# Designing a minibinder against NADH-quinone oxidoreductase subunit F

The target is NADH-quinone oxidoreductase subunit F from the Terrabacteria group, possibly a single domain of it: MDINVCIGSACHLKGSYDVIKEFQKLLKEYNLEDKITLKGAFCLNHCVEAVSTKIDNEKVISMTPEKVKPLLEEIAKEHKWNI

The starting binder has 94 residues: SPRMRKRRAAAKAIKIVDDVLAEVKSKVPASKLKDFIKAVEETKDLITAWAESDSDDLDEVNEGLGDLAVMDATKFDLDKMPELNTAYQIAANN

The two are predicted to dock like this:
């Protein structure tokens, strides 16, 4: 599973650096590094209010650092991964 | 010419990537740099291949430069996203 975070200048101003750091922190804490690949892209071709983020080929969602934890918990629940 | 502009853009983008690597080397112990140096070389190869092609497709260059930014954010915390974004934008604007 790929999680691709927009790191272009607009998203950088909106906190994409912190979104990436929070993802990496929780991927380590939840032992998901072998299941989820964290990627960055300078263009995702989609405008959202906060940090554009794409899970595999799904539609672009809006992310913030505080939304990372509930997102990973929901993904793990859907896949029945023990976190 | 369009080809010459693409080659100039690639040279500028590669210079930025090399300058990012030089800064990372000055601040990060060499023992932690093997994977990053490999990713830098791969990214420079992708930029060169783009410049030598007739394609406007930057997906591989975007992925390569993105990998460097994520490795920095997660391993070195030097916030090189602005510099790497500049490299991407130089290629994207030909």
């Amino acid at each position: 599973m790929d999680i691709n975070v927009c790191i272009g200048s607009a998203c950088h101003l909106k906190g994409s650096y912190d979104v990436i750091k929070e993802f990496q922190k929780l991927l380590k804490e939840y032992n998901l590094e072998d299941k989820i690949t964290l990627k960055g892209a300078f263009c995702l071709n989609h405008c959202v209010e906060a940090v554009s983020t794409k899970i595999d080929n799904e539609k672009v969602i809006s992310m913030t650092p505080e939304k990372v934890k509930p997102l990973l918990e929901e993904i793990a629940k859907e896949h029945k991964w023990n976190i | 010419s369009p080809r010459m502009r693409k080659r100039r853009a690639a040279a500028k983008a590669i210079k930025i990537v090399d300058d990012v690597l030089a800064e990372v080397k000055s601040k990060v112990p060499a023992s932690k740099l093997k994977d990053f140096i490999k990713a830098v070389e791969e990214t420079k190869d992708l930029i060169t291949a783009w410049a030598e092609s007739d394609s406007d497709d930057l997906d591989e260059v975007n992925e390569g430069l993105g990998d460097l930014a994520v490795m920095d954010a997660t391993k070195f915390d030097l916030d090189k996203m602005p510099e790497l974004n500049t490299a991407y934008q130089i290629a994207a604007n030909n």

The target site comprises helical residues S9, H12, Y17, I20, K21 and Q24, strand residues L38, K39 and G40, and loop residues I7, G8, F42 and C43. The binder meets it with helices 3 and 4 and the loop between them. All structures and binding effects described here are computed, not measured.

Each trial alters the parent sequence, the best design so far. Residues belong to the binder unless assigned to the target.

## Trial 1: A73V and M81I

Together, A73V and M81I are predicted to stabilize the complex, and both enter the parent sequence. On helix 3, alanine reaches only target Y17, whereas valine also meets target I20 and K21. On helix 4, isoleucine keeps methionine's contacts with target I7, H12 and Y17 but gives up I20. D79 loses a backbone hydrogen bond to target Y17. Compact, branched side chains may fill this largely nonpolar patch better, though neither change is tested alone.

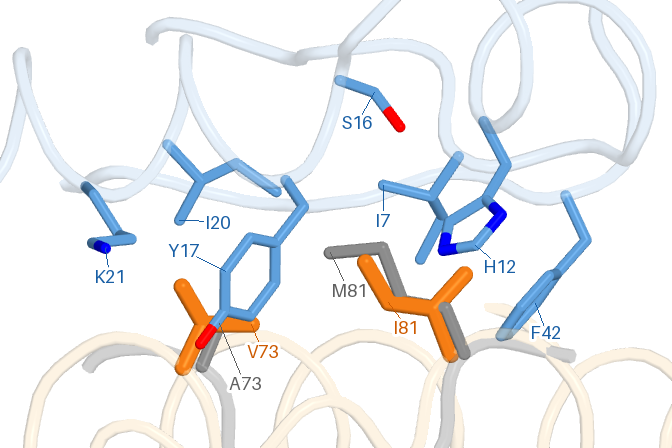
A73V and M81I near target I7, H12, Y17, I20 and K21, with old side chains gray, new ones orange and target residues blue. Throughout, dashed lines are the polar contacts of just the one model drawn; the discussion ignores those that don't recur across predictions.

## Trial 2: E83K

E83K ranks lower than the parent sequence. It reverses a charge on helix 4, but neither side chain holds a lasting contact with the target, so the contacts leave the decline unexplained.

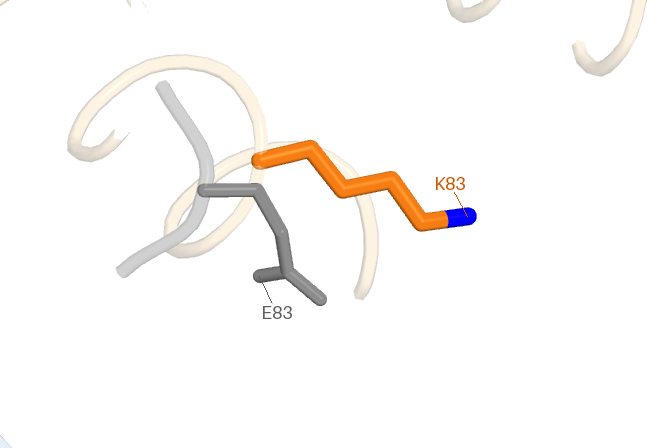
E83K, with no target residue close enough to draw.

## Trial 3: I47M and P82E

With I47M and P82E, predicted affinity falls sharply, and the binder cannot be placed reliably. In the parent sequence, I47 on helix 2 makes no sustained target contact, while P82 on helix 4 rests against target H12. Replacing the rigid proline ring with a flexible acid could disturb that fit, but the methionine might instead unsettle the binder's fold.

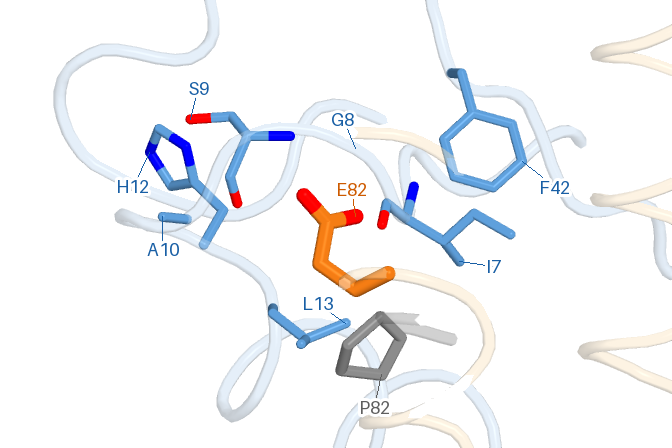
P82E near target G8, S9, H12 and L13.

## Trial 4: T74H

T74H is inferior by the score. Both threonine and histidine lie against target Q24 from helix 3. The larger ring gains no new partner and may simply fit less comfortably.

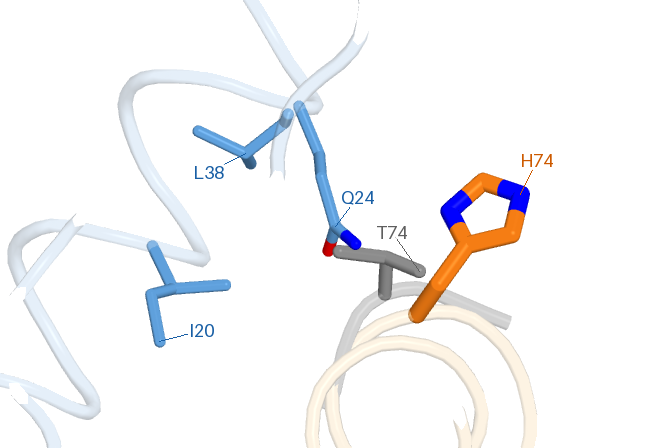
T74H near target I20, Q24 and L38.

## Trial 5: V73I and D79L

The combination of V73I and D79L is predicted to destabilize the complex. Isoleucine retains valine's three partners and adds a backbone hydrogen bond to target K21. In the loop, however, aspartate hydrogen-bonds to target H12 and lies against H12 and Y17, whereas leucine only grazes Y17. I81 also loses target I7. The missing polar link is a plausible cause, since leucine's side chain cannot form hydrogen bonds.

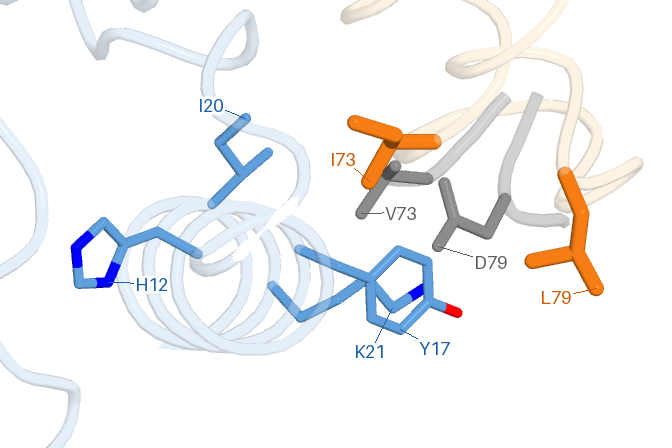
V73I and D79L near target H12, Y17, I20 and K21.

## Trial 6: I81S and L84W

The variant carrying I81S and L84W ranks far lower, with no dependable binding arrangement. Both changes lie on helix 4. Serine removes much of the nonpolar surface that meets target I7, H12 and Y17, while tryptophan adds bulk where leucine only brushes target F42. A cavity, crowding or both could be responsible.

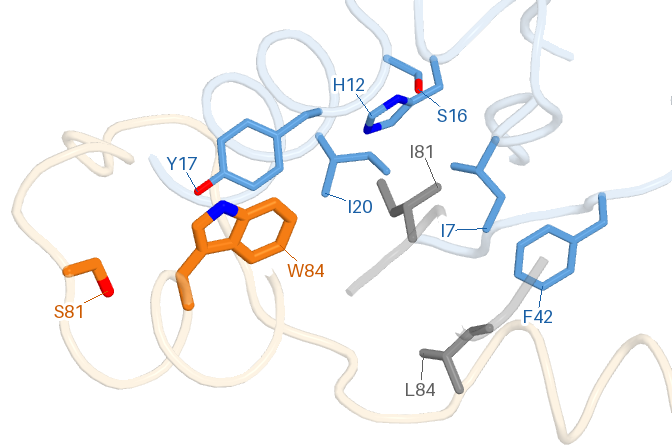
I81S and L84W laid onto the earlier design's pose, near target I7, H12, Y17 and F42.

## Trial 7: N62V and P82S

Predicted affinity falls with N62V and P82S. On helix 3, valine trades asparagine's hydrogen bond to the target F42 backbone for nonpolar contact with that residue. Serine gives up proline's contact with target H12 and scarcely reaches target L13. N85 gains contact with target G8, apparently too little to compensate.

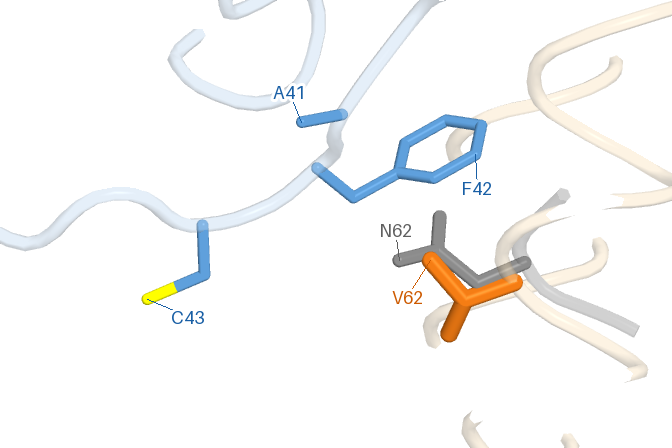
N62V near target A41, F42 and C43.

## Trial 8: D77Y and I81F

D77Y with I81F is predicted to destabilize the complex severely, leaving its geometry uncertain. Loop residue D77 normally hydrogen-bonds to target Y17 and forms a salt bridge with target K21, which neutral tyrosine cannot reproduce. Phenylalanine may also be too broad for isoleucine's place against target I7, H12 and Y17.

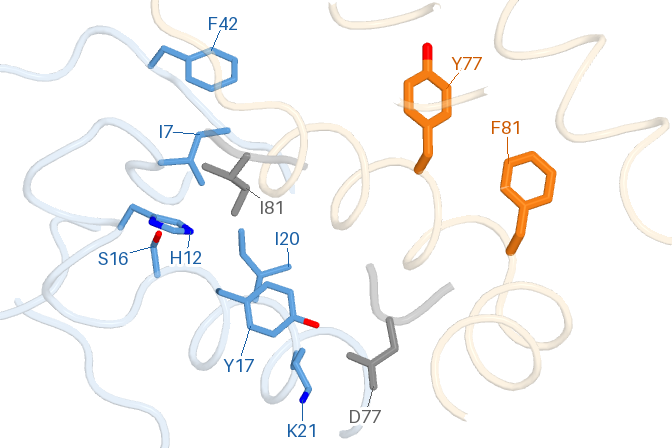
D77Y and I81F laid onto the earlier design's pose, near target I7, H12, Y17 and K21.

## Trial 9: P2S and N62Y

The pair P2S and N62Y is superior by the score and is carried forward. Position 2, on helix 1, has no persistent target contact either way. Tyrosine 62 loses the hydrogen bond to the target F42 backbone and touches that residue only lightly, while V70 loses target I20. These contacts do not explain the gain. They do suggest that the hydrogen bond is dispensable, which points toward P82S as a cause of the decline in trial 7.

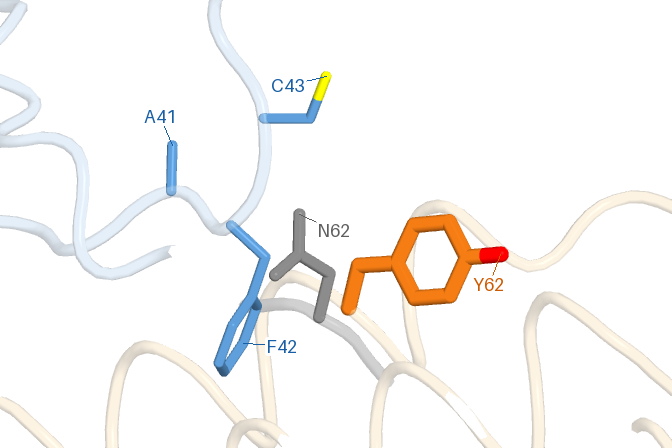
N62Y near target A41, F42 and C43.

## Trial 10: E83K

In the new parent sequence, E83K leaves predicted affinity essentially unchanged and is not adopted. Position 83 again has no regular target partner, although D77 loses its salt bridge with target K21 and D79 loses contact with target Y17. The contrast with trial 2 suggests that this change's effect depends on its background.

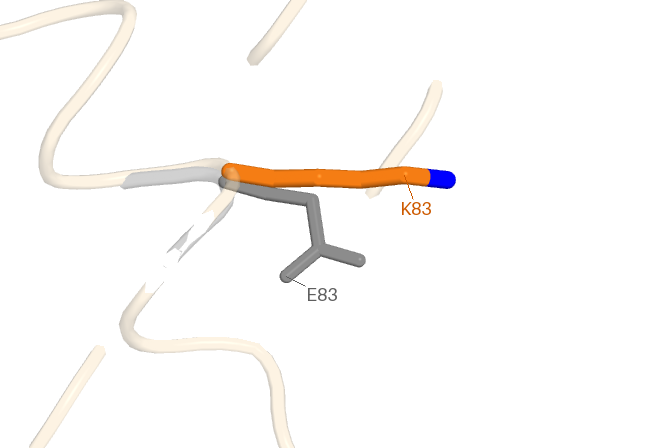
E83K, with no target residue near enough to be shown.

## Trial 11: E63M and G66E

E63M and G66E, both on helix 3, rank lower together. Methionine abandons the salt bridge with target K39. Glutamate 66, replacing a glycine that just skims the surface, lies against target G40, A41 and F42 and hydrogen-bonds to the F42 backbone. Elsewhere, D77 gains a backbone hydrogen bond to target Y17, and V70 loses target L38. The added contacts may not repay the lost charge pair and the cost of shielding an acid from water.

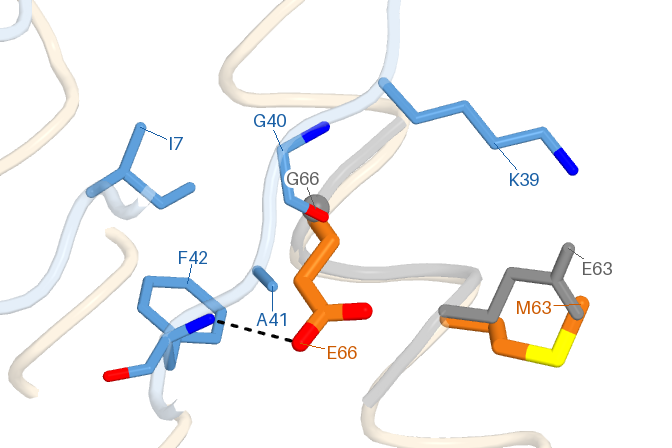
E63M and G66E near target K39, G40, A41 and F42.

## Trial 12: Y88R

Y88R is predicted to destabilize the complex. Arginine still meets target F42 from helix 4, but a flexible, charged chain probably complements that ring less well than tyrosine does. N85 also rearranges, exchanging its hydrogen bond to target S9 for bonds to the target backbone at I7 and S9 and a contact with G8.

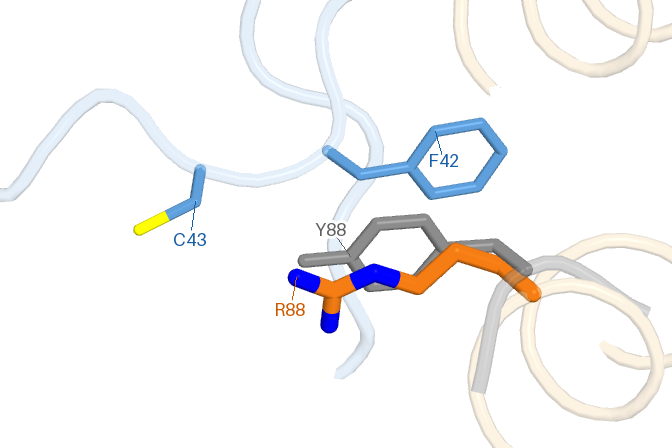
Y88R near target F42 and C43.

## Trial 13: I81H

I81H alone makes predicted affinity fall steeply, and no credible docking emerges. Isoleucine sits against target I7 and H12, where a flat, polar ring probably fits poorly. Together with the serine and phenylalanine variants, this suggests a need for an aliphatic side chain such as isoleucine or the original methionine.

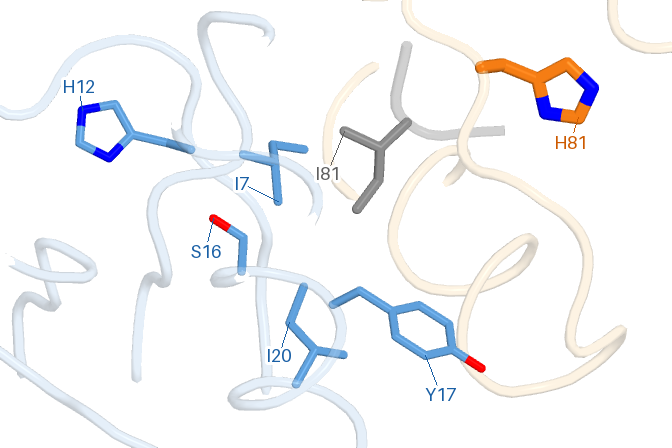
I81H near target I7, H12, Y17 and I20.

## Trial 14: D77Q

D77Q is greatly inferior by the score. Longer and uncharged, glutamine loses both the hydrogen bond to target Y17 and the salt bridge with target K21, which it now hardly reaches. I81 regains contact with target Y17, but the short carboxylate appears to matter much more.

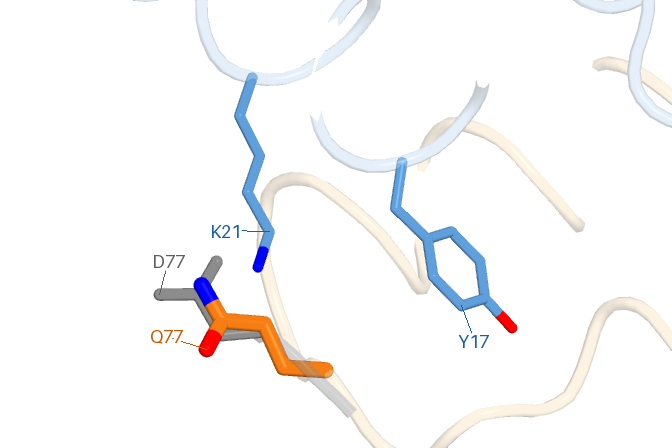
D77Q near target Y17 and K21.

## Trial 15: V73Y and Y88L

With V73Y and Y88L, the design ranks much lower and lacks a trustworthy bound structure. Tyrosine may overfill valine's space among target Y17, I20 and K21, while leucine removes the aromatic partner of target F42. Their effects cannot be separated.

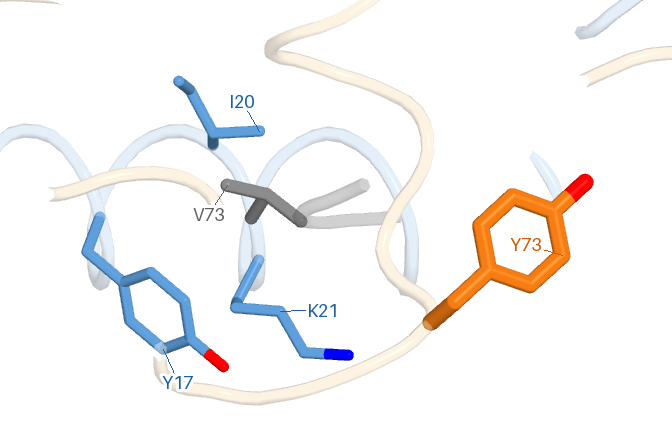
V73Y laid onto the earlier design's pose, near target Y17, I20 and K21.

## Trial 16: K80Y

K80Y is predicted to stabilize the complex and joins the parent sequence. Neither residue at this loop position keeps a contact with the target. However, V70 recovers target I20, D77 adds a backbone hydrogen bond to target Y17, and D79 settles against target H12. The benefit may therefore be indirect, through the loop's shape.

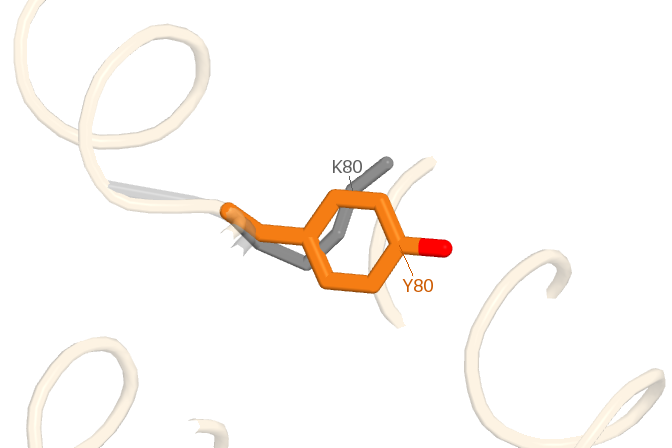
K80Y, with no target residue within drawing range.

## Trial 17: L65V and V70A

Predicted affinity falls markedly with L65V and V70A, and the binder's position becomes unreliable. Both changes shorten nonpolar side chains on helix 3. L65 ordinarily meets target F42, and V70 spans target I20, L38 and K39, so trimming them probably leaves gaps.

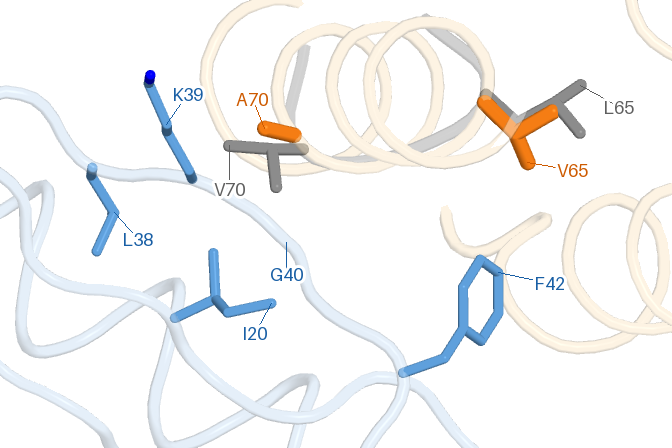
L65V and V70A near target I20, L38, K39 and F42.

## The final design

The best design comes from trial 16 and carries P2S, N62Y, A73V, K80Y and M81I. It ranks far higher than the starting binder, and its interface is predicted with confidence.

Its sequence is: SSRMRKRRAAAKAIKIVDDVLAEVKSKVPASKLKDFIKAVEETKDLITAWAESDSDDLDEVYEGLGDLAVMDVTKFDLDYIPELNTAYQIAANN

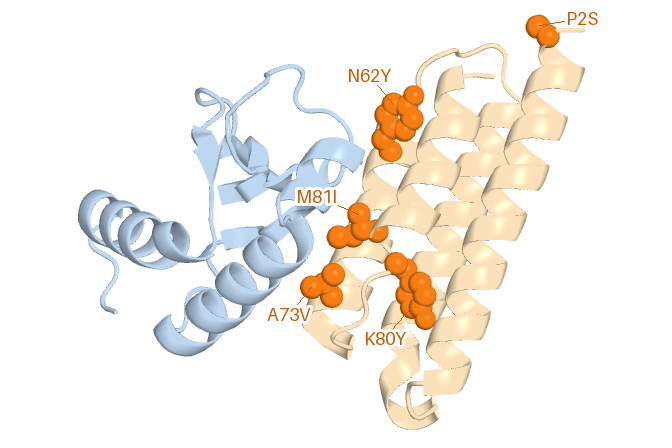
The final complex, with the target pale blue, the binder pale orange and side chains that differ from the start as orange spheres.

## What this target wants

The predictions favor closely fitted aliphatic side chains at the center: V70 against target I20, L38 and K39, V73 against target Y17 and I20, and I81 against target I7, H12 and Y17. Target F42 is covered by nonpolar L65, aromatic Y88 and N85, which also hydrogen-bonds to target S9. Compact P82 and T74 suit target H12 and Q24, respectively.

Three acids supply polar links. D77, the best supported, engages target Y17 and K21. D79 hydrogen-bonds to target H12, and E63 pairs with target K39, though these two are changed only alongside other residues.

The predictions argue against neutralizing D77, placing histidine at 74 or 81, or putting arginine at 88. Paired changes also caution against large rings at 73 and 81, shortening 65 and 70, and replacing P82. Extra contacts do not guarantee a higher rank, and a position without any, such as 80, can still matter.